Residue substitutions in a minibinder against a four helix bundle protein

The target was a four helix bundle protein from Bacteroidota.

Target sequence: MATIQSFEDLKVWQKSRILCNEIFDLITTGKFSKDFALVDQINKSSGSVMDNIAEGFGRMGNKEFINFLTYTYGSALECKSQLYRALDRKYMSKEKSEELFDLIEEIKKMTNALISYLGHSDLKGQKFKVRDNKKG

Starting minibinder: MTPEDLKELGELLAIGLEMDDLEEYKAEVERLYGPPNSDLYDIARDFVAVAGARFRRGLEESEDPEEEKEDFLEDLREVIERYRRQ

The two are predicted to dock like this:
Amino acid sequence: MATIQSFEDLKVWQKSRILCNEIFDLITTGKFSKDFALVDQINKSSGSVMDNIAEGFGRMGNKEFINFLTYTYGSALECKSQLYRALDRKYMSKEKSEELFDLIEEIKKMTNALISYLGHSDLKGQKFKVRDNKKG
Amino acid sequence: MTPEDLKELGELLAIGLEMDDLEEYKAEVERLYGPPNSDLYDIARDFVAVAGARFRRGLEESEDPEEEKEDFLEDLREVIERYRRQ
Repeated sequence: MATIQSFEDLKVWQKSRILCNEIFDLITTGKFSKDFALVDQINKSSGSVMDNIAEGFGRMGNKEFINFLTYTYGSALECKSQLYRALDRKYMSKEKSEELFDLIEEIKKMTNALISYLGHSDLKGQKFKVRDNKKG
Repeated sequence: MTPEDLKELGELLAIGLEMDDLEEYKAEVERLYGPPNSDLYDIARDFVAVAGARFRRGLEESEDPEEEKEDFLEDLREVIERYRRQ
């Protein structure tokens, strides 16, 4: 099997890209486009979800990848909070909000599962090295 | 999904790492677990992306390839369980 070697192949990145495109469509039309402060905030948070996955995948160490994925997780929560404000201000339909909330939830869950694996994998390796002690 | 289903998915993903054709892999996953758009397919695929290079190198260099495969499947199982519990 050809090894997956670029961040574009990650499903979590692809879902984050869809989120960013959906956010862009919302913030460039209607009343939402006039709420300059919220537009600026959500454009940054949604972009951070996508971009931190890509940057973390490019790093060679588990610890570094975990750090970037943690930023993705936090940015996804921030983006969701901002979408609640957009919903309350009637900038999107309830149906659209449910679609975006579901997408964010999926990104969150995937990100957390990968963080857990990367942290557990690193800890498991250290545990075995310590226990194996070179008979010193 | 049952523990047996997770083991079968993990074995399929391990086979998929050895395949040259991602479309053949997707077809086999779809045959066993339904369309590739399932949540479990997506997280499983990303686990392979994150862990696969190390697994493939370990498999090629290992004196016990079956142990490497079992470790990979256990890691996959834990990732899927973490995803589902949320």

All structures and binding outcomes here were computed, and none was measured in an experiment.

1. The mutant p.Asp46Leu/p.Arg82Val showed a steep decline in predicted affinity from the starting design. Binder Asp46 had hydrogen bonded to the backbone of target Lys11 and Val12, and binder Arg82 to target Ser116. Hydrocarbon side chains cannot make such bonds, which may explain why the mutant could not be placed reliably on the target.

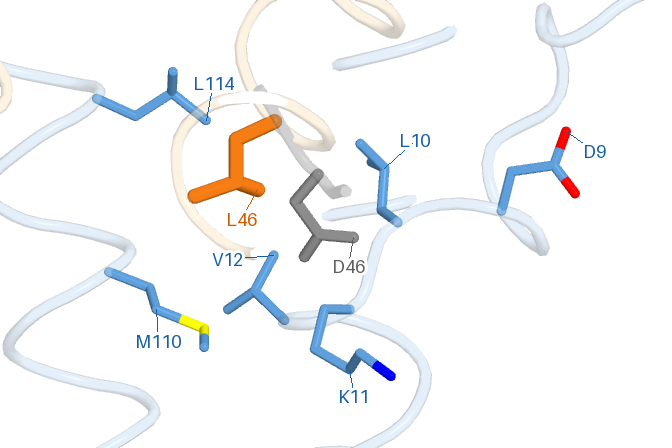
The site of p.Asp46Leu with target Leu10, Lys11 and Val12; close-ups show the old side chain in gray, the new in orange and target residues in blue. These views use one predicted model apiece and draw its polar contacts as dashes; the discussion ignores those that don't recur across predictions.

2. The sequence containing p.Gly16Ala/p.Leu17Ser was predicted to bind about as tightly as the starting design. Both positions lay in the binder's first helix, where only Leu17 grazed the target, at Met1. Neither new residue made a steady contact, so there was apparently little to lose.

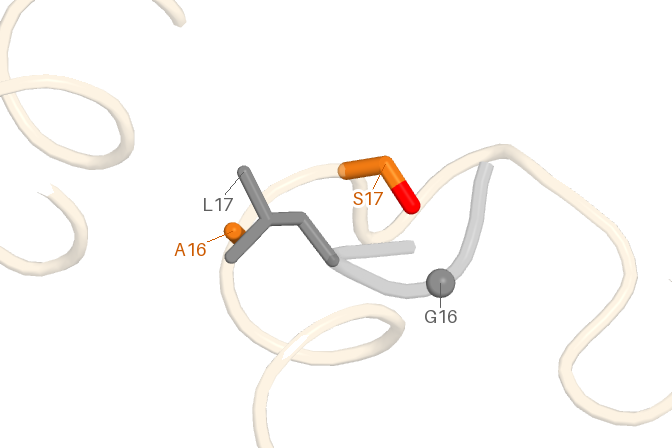
p.Gly16Ala and p.Leu17Ser, with the old binder overlaid on the new pose and no target residue near enough to draw.

3. Incorporating p.Ala53Pro/p.Arg82Phe left predicted affinity essentially unchanged. Binder Phe82 gave up the hydrogen bond to target Ser116 but lay against target Asn112 and Ala113, while Pro53 only brushed the target. The Ser116 bond therefore seemed dispensable, turning suspicion for the first mutant toward position 46.

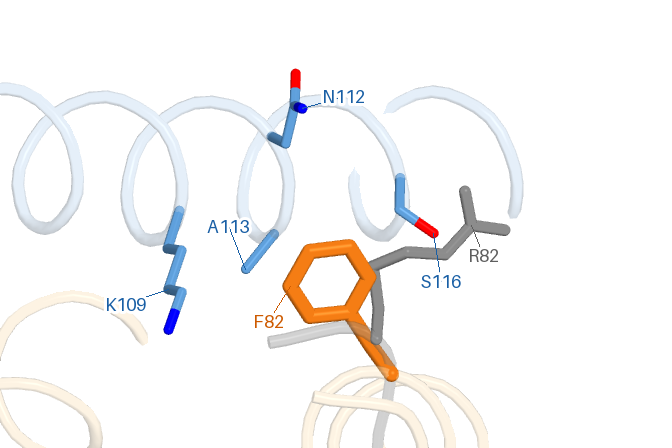
p.Arg82Phe with target Asn112, Ala113 and Ser116.

4. For p.Asp42Trp/p.Ile43Phe, modelled affinity fell far below that of the starting design. In the binder's third helix, Asp42 had formed a salt bridge with target Lys15, and Ile43 had rested on target Met110 and Leu114. No dependable complex emerged, perhaps because the charge pair was gone or the adjacent aromatic rings were too bulky.

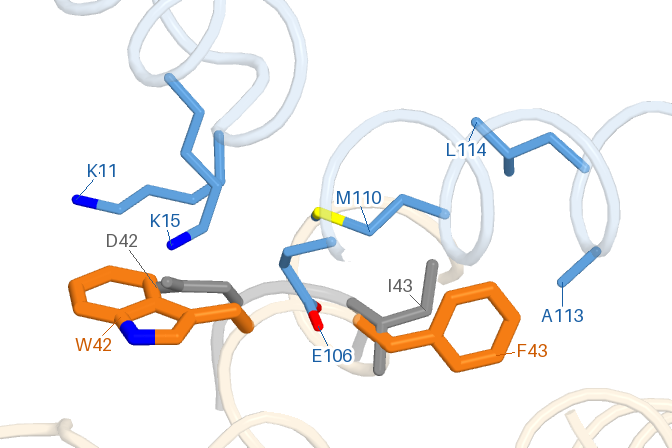
p.Asp42Trp and p.Ile43Phe with target Lys15, Met110 and Leu114.

5. The mutant p.Arg54Val/p.Tyr83Glu was predicted to bind much more loosely. Binder Arg54 had hydrogen bonded to target Tyr117 and Ser121, which the short, nonpolar valine could not do. Binder Glu83 met target Tyr117 instead of Lys109 and Met110, and the binder shifted, breaking the salt bridge to target Lys15. Either substitution could have been responsible.

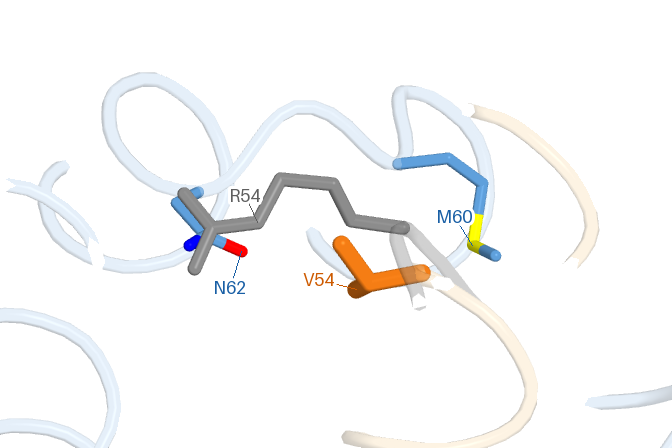
p.Arg54Val with target Met60 and Asn62, the old binder overlaid on the new pose.

6. Introducing p.Glu78Ile/p.Arg82Lys made little difference to predicted affinity. Neither new residue, both in the binder's fourth helix, held a steady contact. The binder repositioned, bringing its Phe47 against target Ala113 and Leu114 while its Val50 left target Tyr117. Gains and losses apparently balanced, and the Ser116 bond again seemed optional.

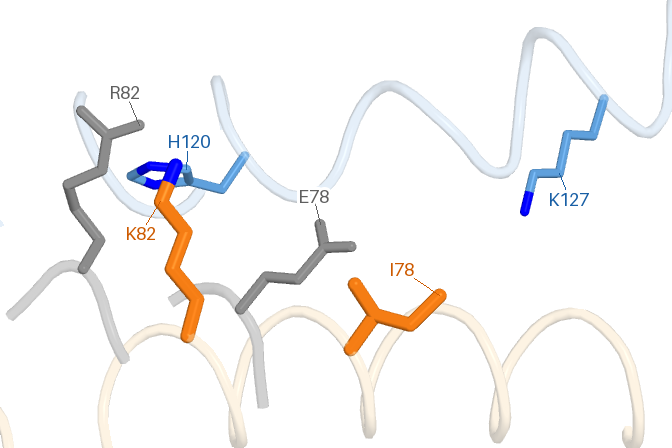
p.Glu78Ile and p.Arg82Lys with target His120 and Lys127, the old binder overlaid on the new pose.

7. With p.Asp42Pro/p.Asp46Val, computed affinity declined sharply. The substitutions removed both the carboxylate paired with target Lys15 and the one bonded to the target backbone at Lys11 and Val12. Proline may also have distorted the binder's third helix. No reliable binding arrangement was found.

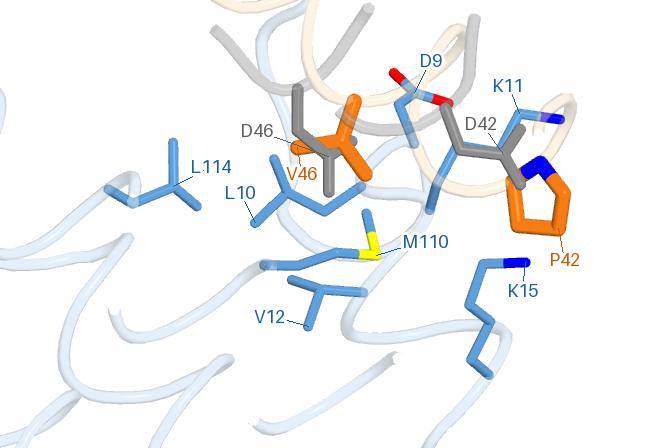
p.Asp42Pro and p.Asp46Val with target Lys11, Val12 and Lys15, the mutant overlaid on the earlier pose.

8. The sequence carrying p.Tyr41Phe/p.Val79Arg was expected to bind more loosely than the starting design. Binder Phe41 lost a marginal contact with target Lys11, while Arg79 still touched target Tyr117 and added His120. The binder shifted, and its Val50 left that tyrosine, suggesting that the long, charged arginine fitted less well than a compact valine.

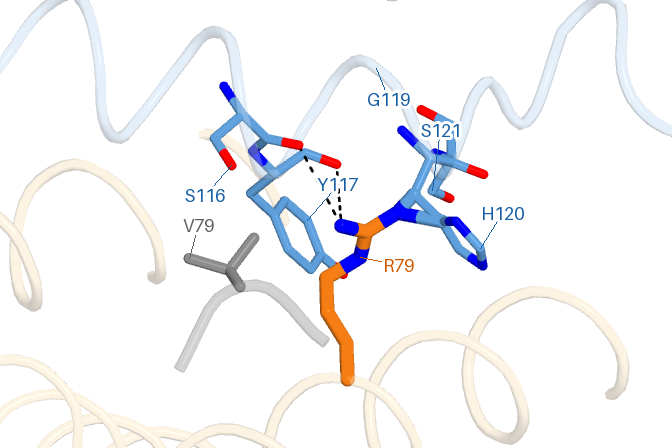
p.Val79Arg with target Tyr117 and His120, the old binder overlaid on the new pose.

9. Incorporating p.Leu17Phe/p.Asp46Leu greatly reduced predicted affinity and left no credible complex. Binder position 17 was peripheral and had already accepted serine, so the loss of Asp46 was the likelier cause. A carboxylate can accept hydrogen bonds from the target's backbone amides, whereas leucine would leave them unpartnered.

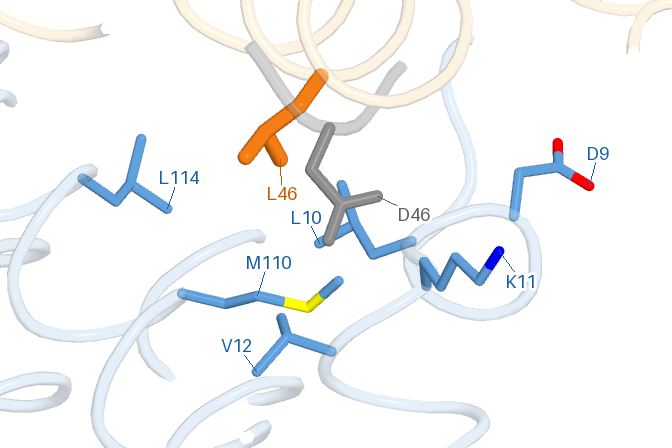
p.Asp46Leu with target Leu10, Lys11, Val12 and Met110.

10. The predicted affinity of p.Ile43Leu/p.Tyr83Met fell far short of the starting design's. Binder Leu43 kept target Met110 but exchanged Leu114 for Ala113, and Met83 made none of the tyrosine's contacts. The binder moved, drawing its Val50 and Asp75 off target Tyr117. Hydrophobic character alone seemed insufficient, with shape probably mattering at one or both sites.

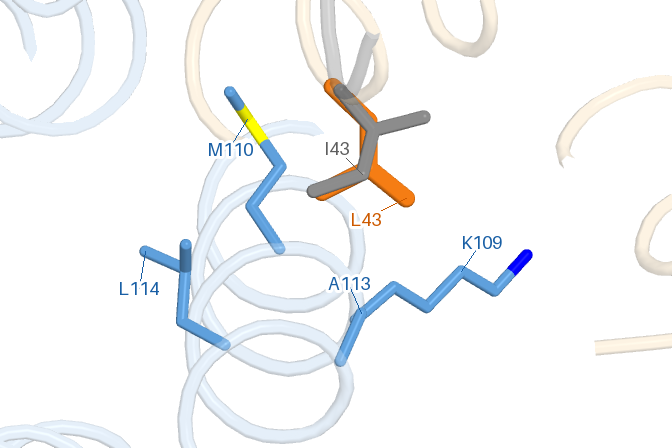
p.Ile43Leu with target Met110, Ala113 and Leu114.

11. The mutant p.Phe47Ile/p.Arg82Lys was predicted to bind more tightly and became the best design so far. Binder Ile47 stayed against target Tyr117, while Lys82 only skimmed target His120. In a shifted pose, binder Asp39 formed a salt bridge with target Lys109, and binder Ala53 and Arg57 reached target Phe57 and Met60. The smaller side chain at 47 may have allowed this seating, although neither substitution was tested alone.

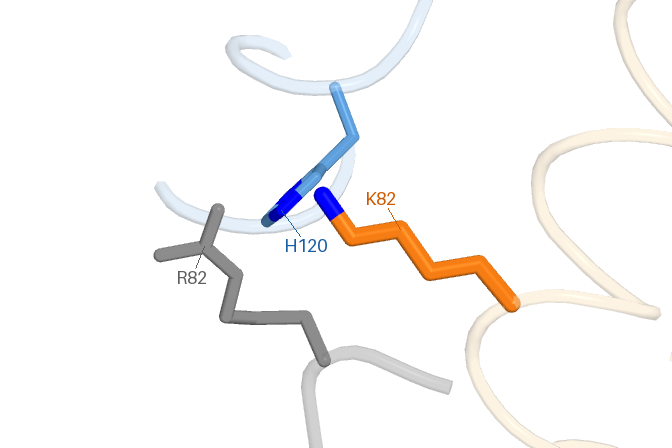
p.Arg82Lys with target His120, the old binder overlaid on the new pose.

12. Adding p.Ile43Asp/p.Ala53Arg to this new design cut predicted affinity severely. Binder Ile43 had lain against target Lys109, Met110 and Ala113, but aspartate kept only Ala113. Binder Arg53 still met target Phe57. Placing a charge on a largely nonpolar patch was a plausible cause, though the arginine's bulk could have contributed.

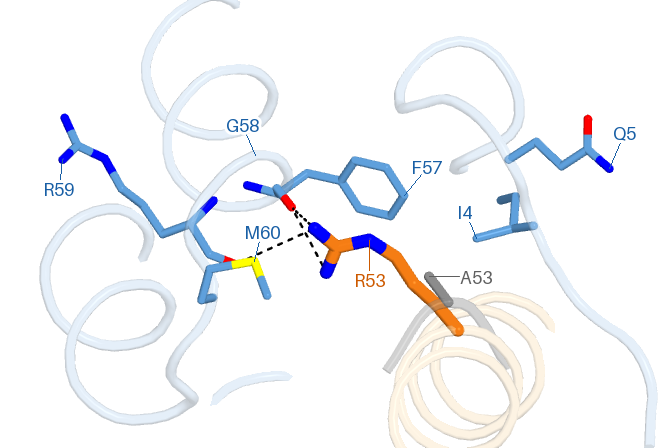
p.Ala53Arg with target Gln5, Phe57 and Met60.

13. For p.Leu22Arg/p.Val50Thr, modelled affinity declined from the best design so far. Binder Arg22 traded a contact with target Gln5 for a salt bridge to target Asp9. Binder Thr50 kept target Phe65 but lost Phe57. Threonine resembles valine in shape, but its hydroxyl probably suited these aromatic surroundings poorly.

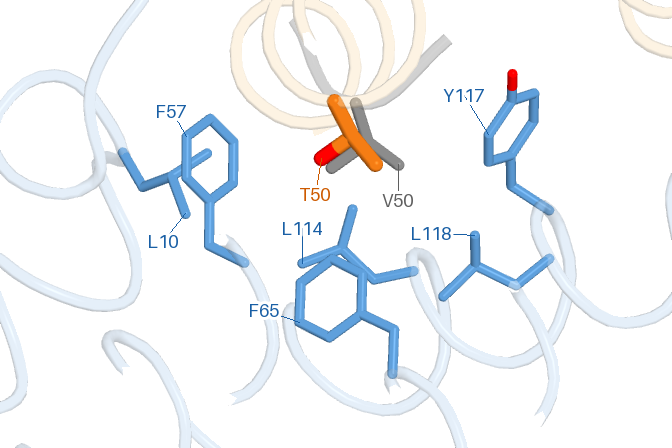
p.Val50Thr with target Phe57, Phe65 and Leu114.

14. The sequence containing p.Asp46Val/p.Tyr83Gln was predicted to bind far more weakly, with no trustworthy placement on the target. Binder Tyr83 had made only glancing contacts in the current pose, whereas Asp46 still bonded to the backbone of target Lys11 and Val12. The repeated failure with different accompanying substitutions pointed to the aspartate.

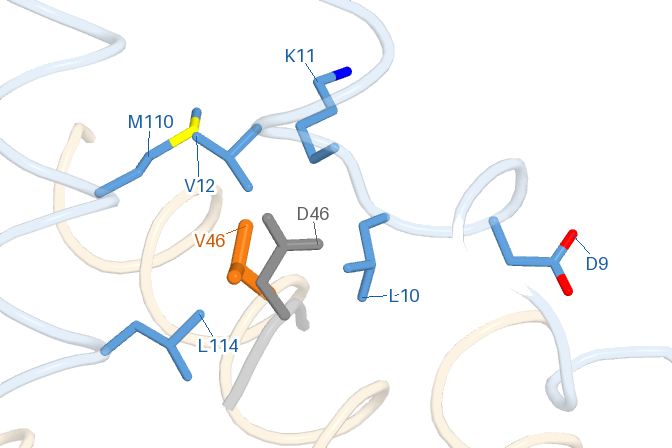
p.Asp46Val with target Leu10, Lys11 and Val12.

15. Introducing p.Ala53Pro/p.Arg56Met greatly lowered predicted affinity, and no convincing complex formed. Binder Ala53 had rested on target Phe57, and Arg56 had grazed target Ile4. Proline had been tolerated in the third mutant, when position 53 began clear of the target. Its rigid ring may have suited the closer seating less well, or the arginine mattered more than its contact implied.

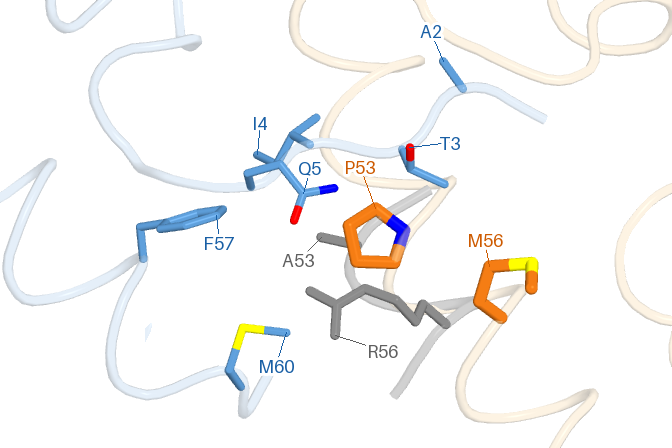
p.Ala53Pro and p.Arg56Met with target Thr3, Ile4 and Phe57.

16. With p.Asp21Tyr/p.Asp75Tyr, computed affinity dropped steeply. Binder Tyr21, in a loop, made no steady contact, and Tyr75 met target Phe128 instead of Leu123. The binder moved, losing the bond from its Arg45 to the backbone of target Asp9, and its Leu76 and Val79 left target Tyr117. The added bulk may have displaced it.

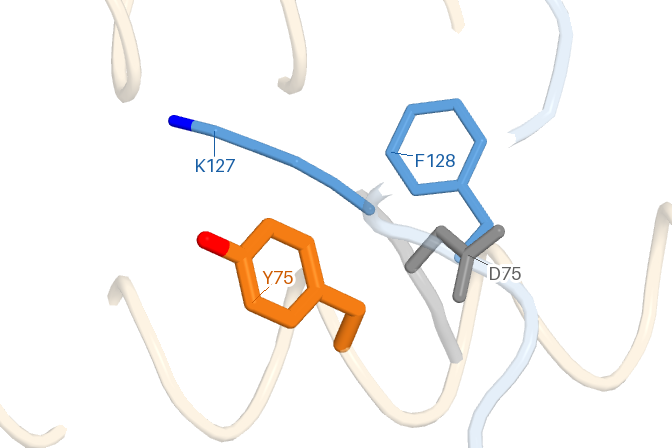
p.Asp75Tyr with target Lys127 and Phe128, the old binder overlaid on the new pose.

17. The mutant p.Asp5Glu/p.Tyr83Phe was predicted to bind more tightly and replaced the best design so far. Binder Asp5 had made no steady contact, but the longer glutamate formed a salt bridge with target Lys109. Binder Phe83 remained lightly against target Ser116 and Tyr117. The new charge pair was a plausible source of the gain, though its effect was not isolated.

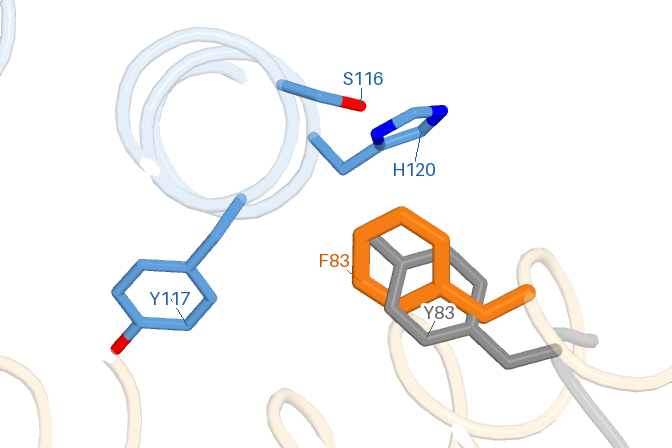
p.Tyr83Phe with target Ser116, Tyr117 and His120.

18. Incorporating p.Phe55Glu/p.Gly58Ala boosted predicted affinity, and both substitutions were kept. Binder Glu55 touched target Met1, as the phenylalanine had, and position 58 stayed clear of the target, so these contacts did not explain the gain. Alanine may have steadied the third helix. Elsewhere, binder Leu76 regained target Tyr117, and binder Lys82 bonded to the backbone of target His120.

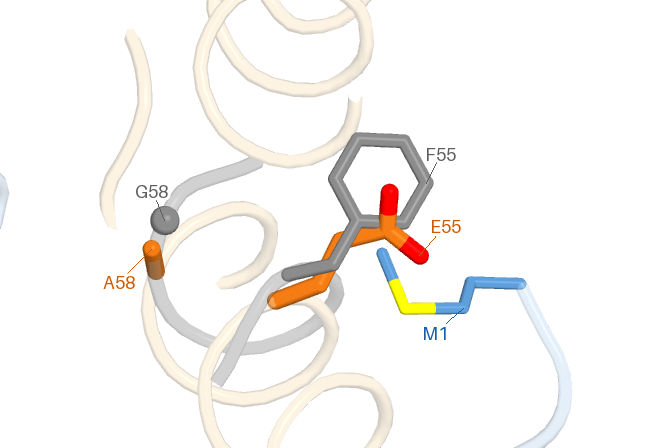
p.Phe55Glu and p.Gly58Ala with target Met1.

The best design overall carried p.Asp5Glu/p.Phe47Ile/p.Phe55Glu/p.Gly58Ala/p.Arg82Lys/p.Tyr83Phe. Its interface was modelled with confidence, and its predicted binding was far better than at the start.

Final minibinder: MTPEELKELGELLAIGLEMDDLEEYKAEVERLYGPPNSDLYDIARDIVAVAGARERRALEESEDPEEEKEDFLEDLREVIEKFRRQ

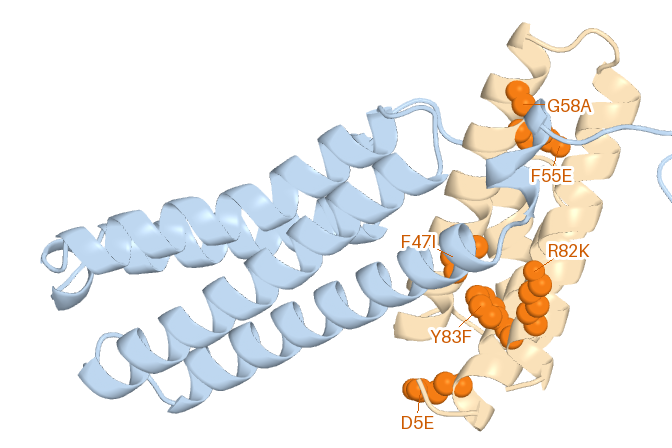
The final complex, with the target in pale blue, the binder in pale orange and side chains differing from the start as orange spheres.

The predictions favored a binder whose third helix combined polar anchors with compact hydrophobic residues. The clearest preference was for Asp46, bonded to the backbone of target Lys11 and Val12. Other acidic residues faced the target's lysines, Asp42 at Lys15 and both Glu5 and Asp39 at Lys109. Binder Arg54 supplied a long hydrogen bond donor for target Asn62, Tyr117 and Ser121, and binder Asp75 also bonded to Ser121.

On the nonpolar surface, the favored binder residues were Ile43 against target Met110, Val50 against target Phe65 and Leu114, Ala53 against target Phe57, and Ile47, Leu76 and Val79 around target Tyr117. Binder position 82 accepted several side chains, while only tyrosine and phenylalanine appeared at 83 in designs that held up.

Although substitutions always came in pairs, the predictions argued against hydrophobic replacements for binder Asp42, Asp46 or Arg54, polar or charged residues at 43, 50 and 79, and bulky rings at 43 and 75.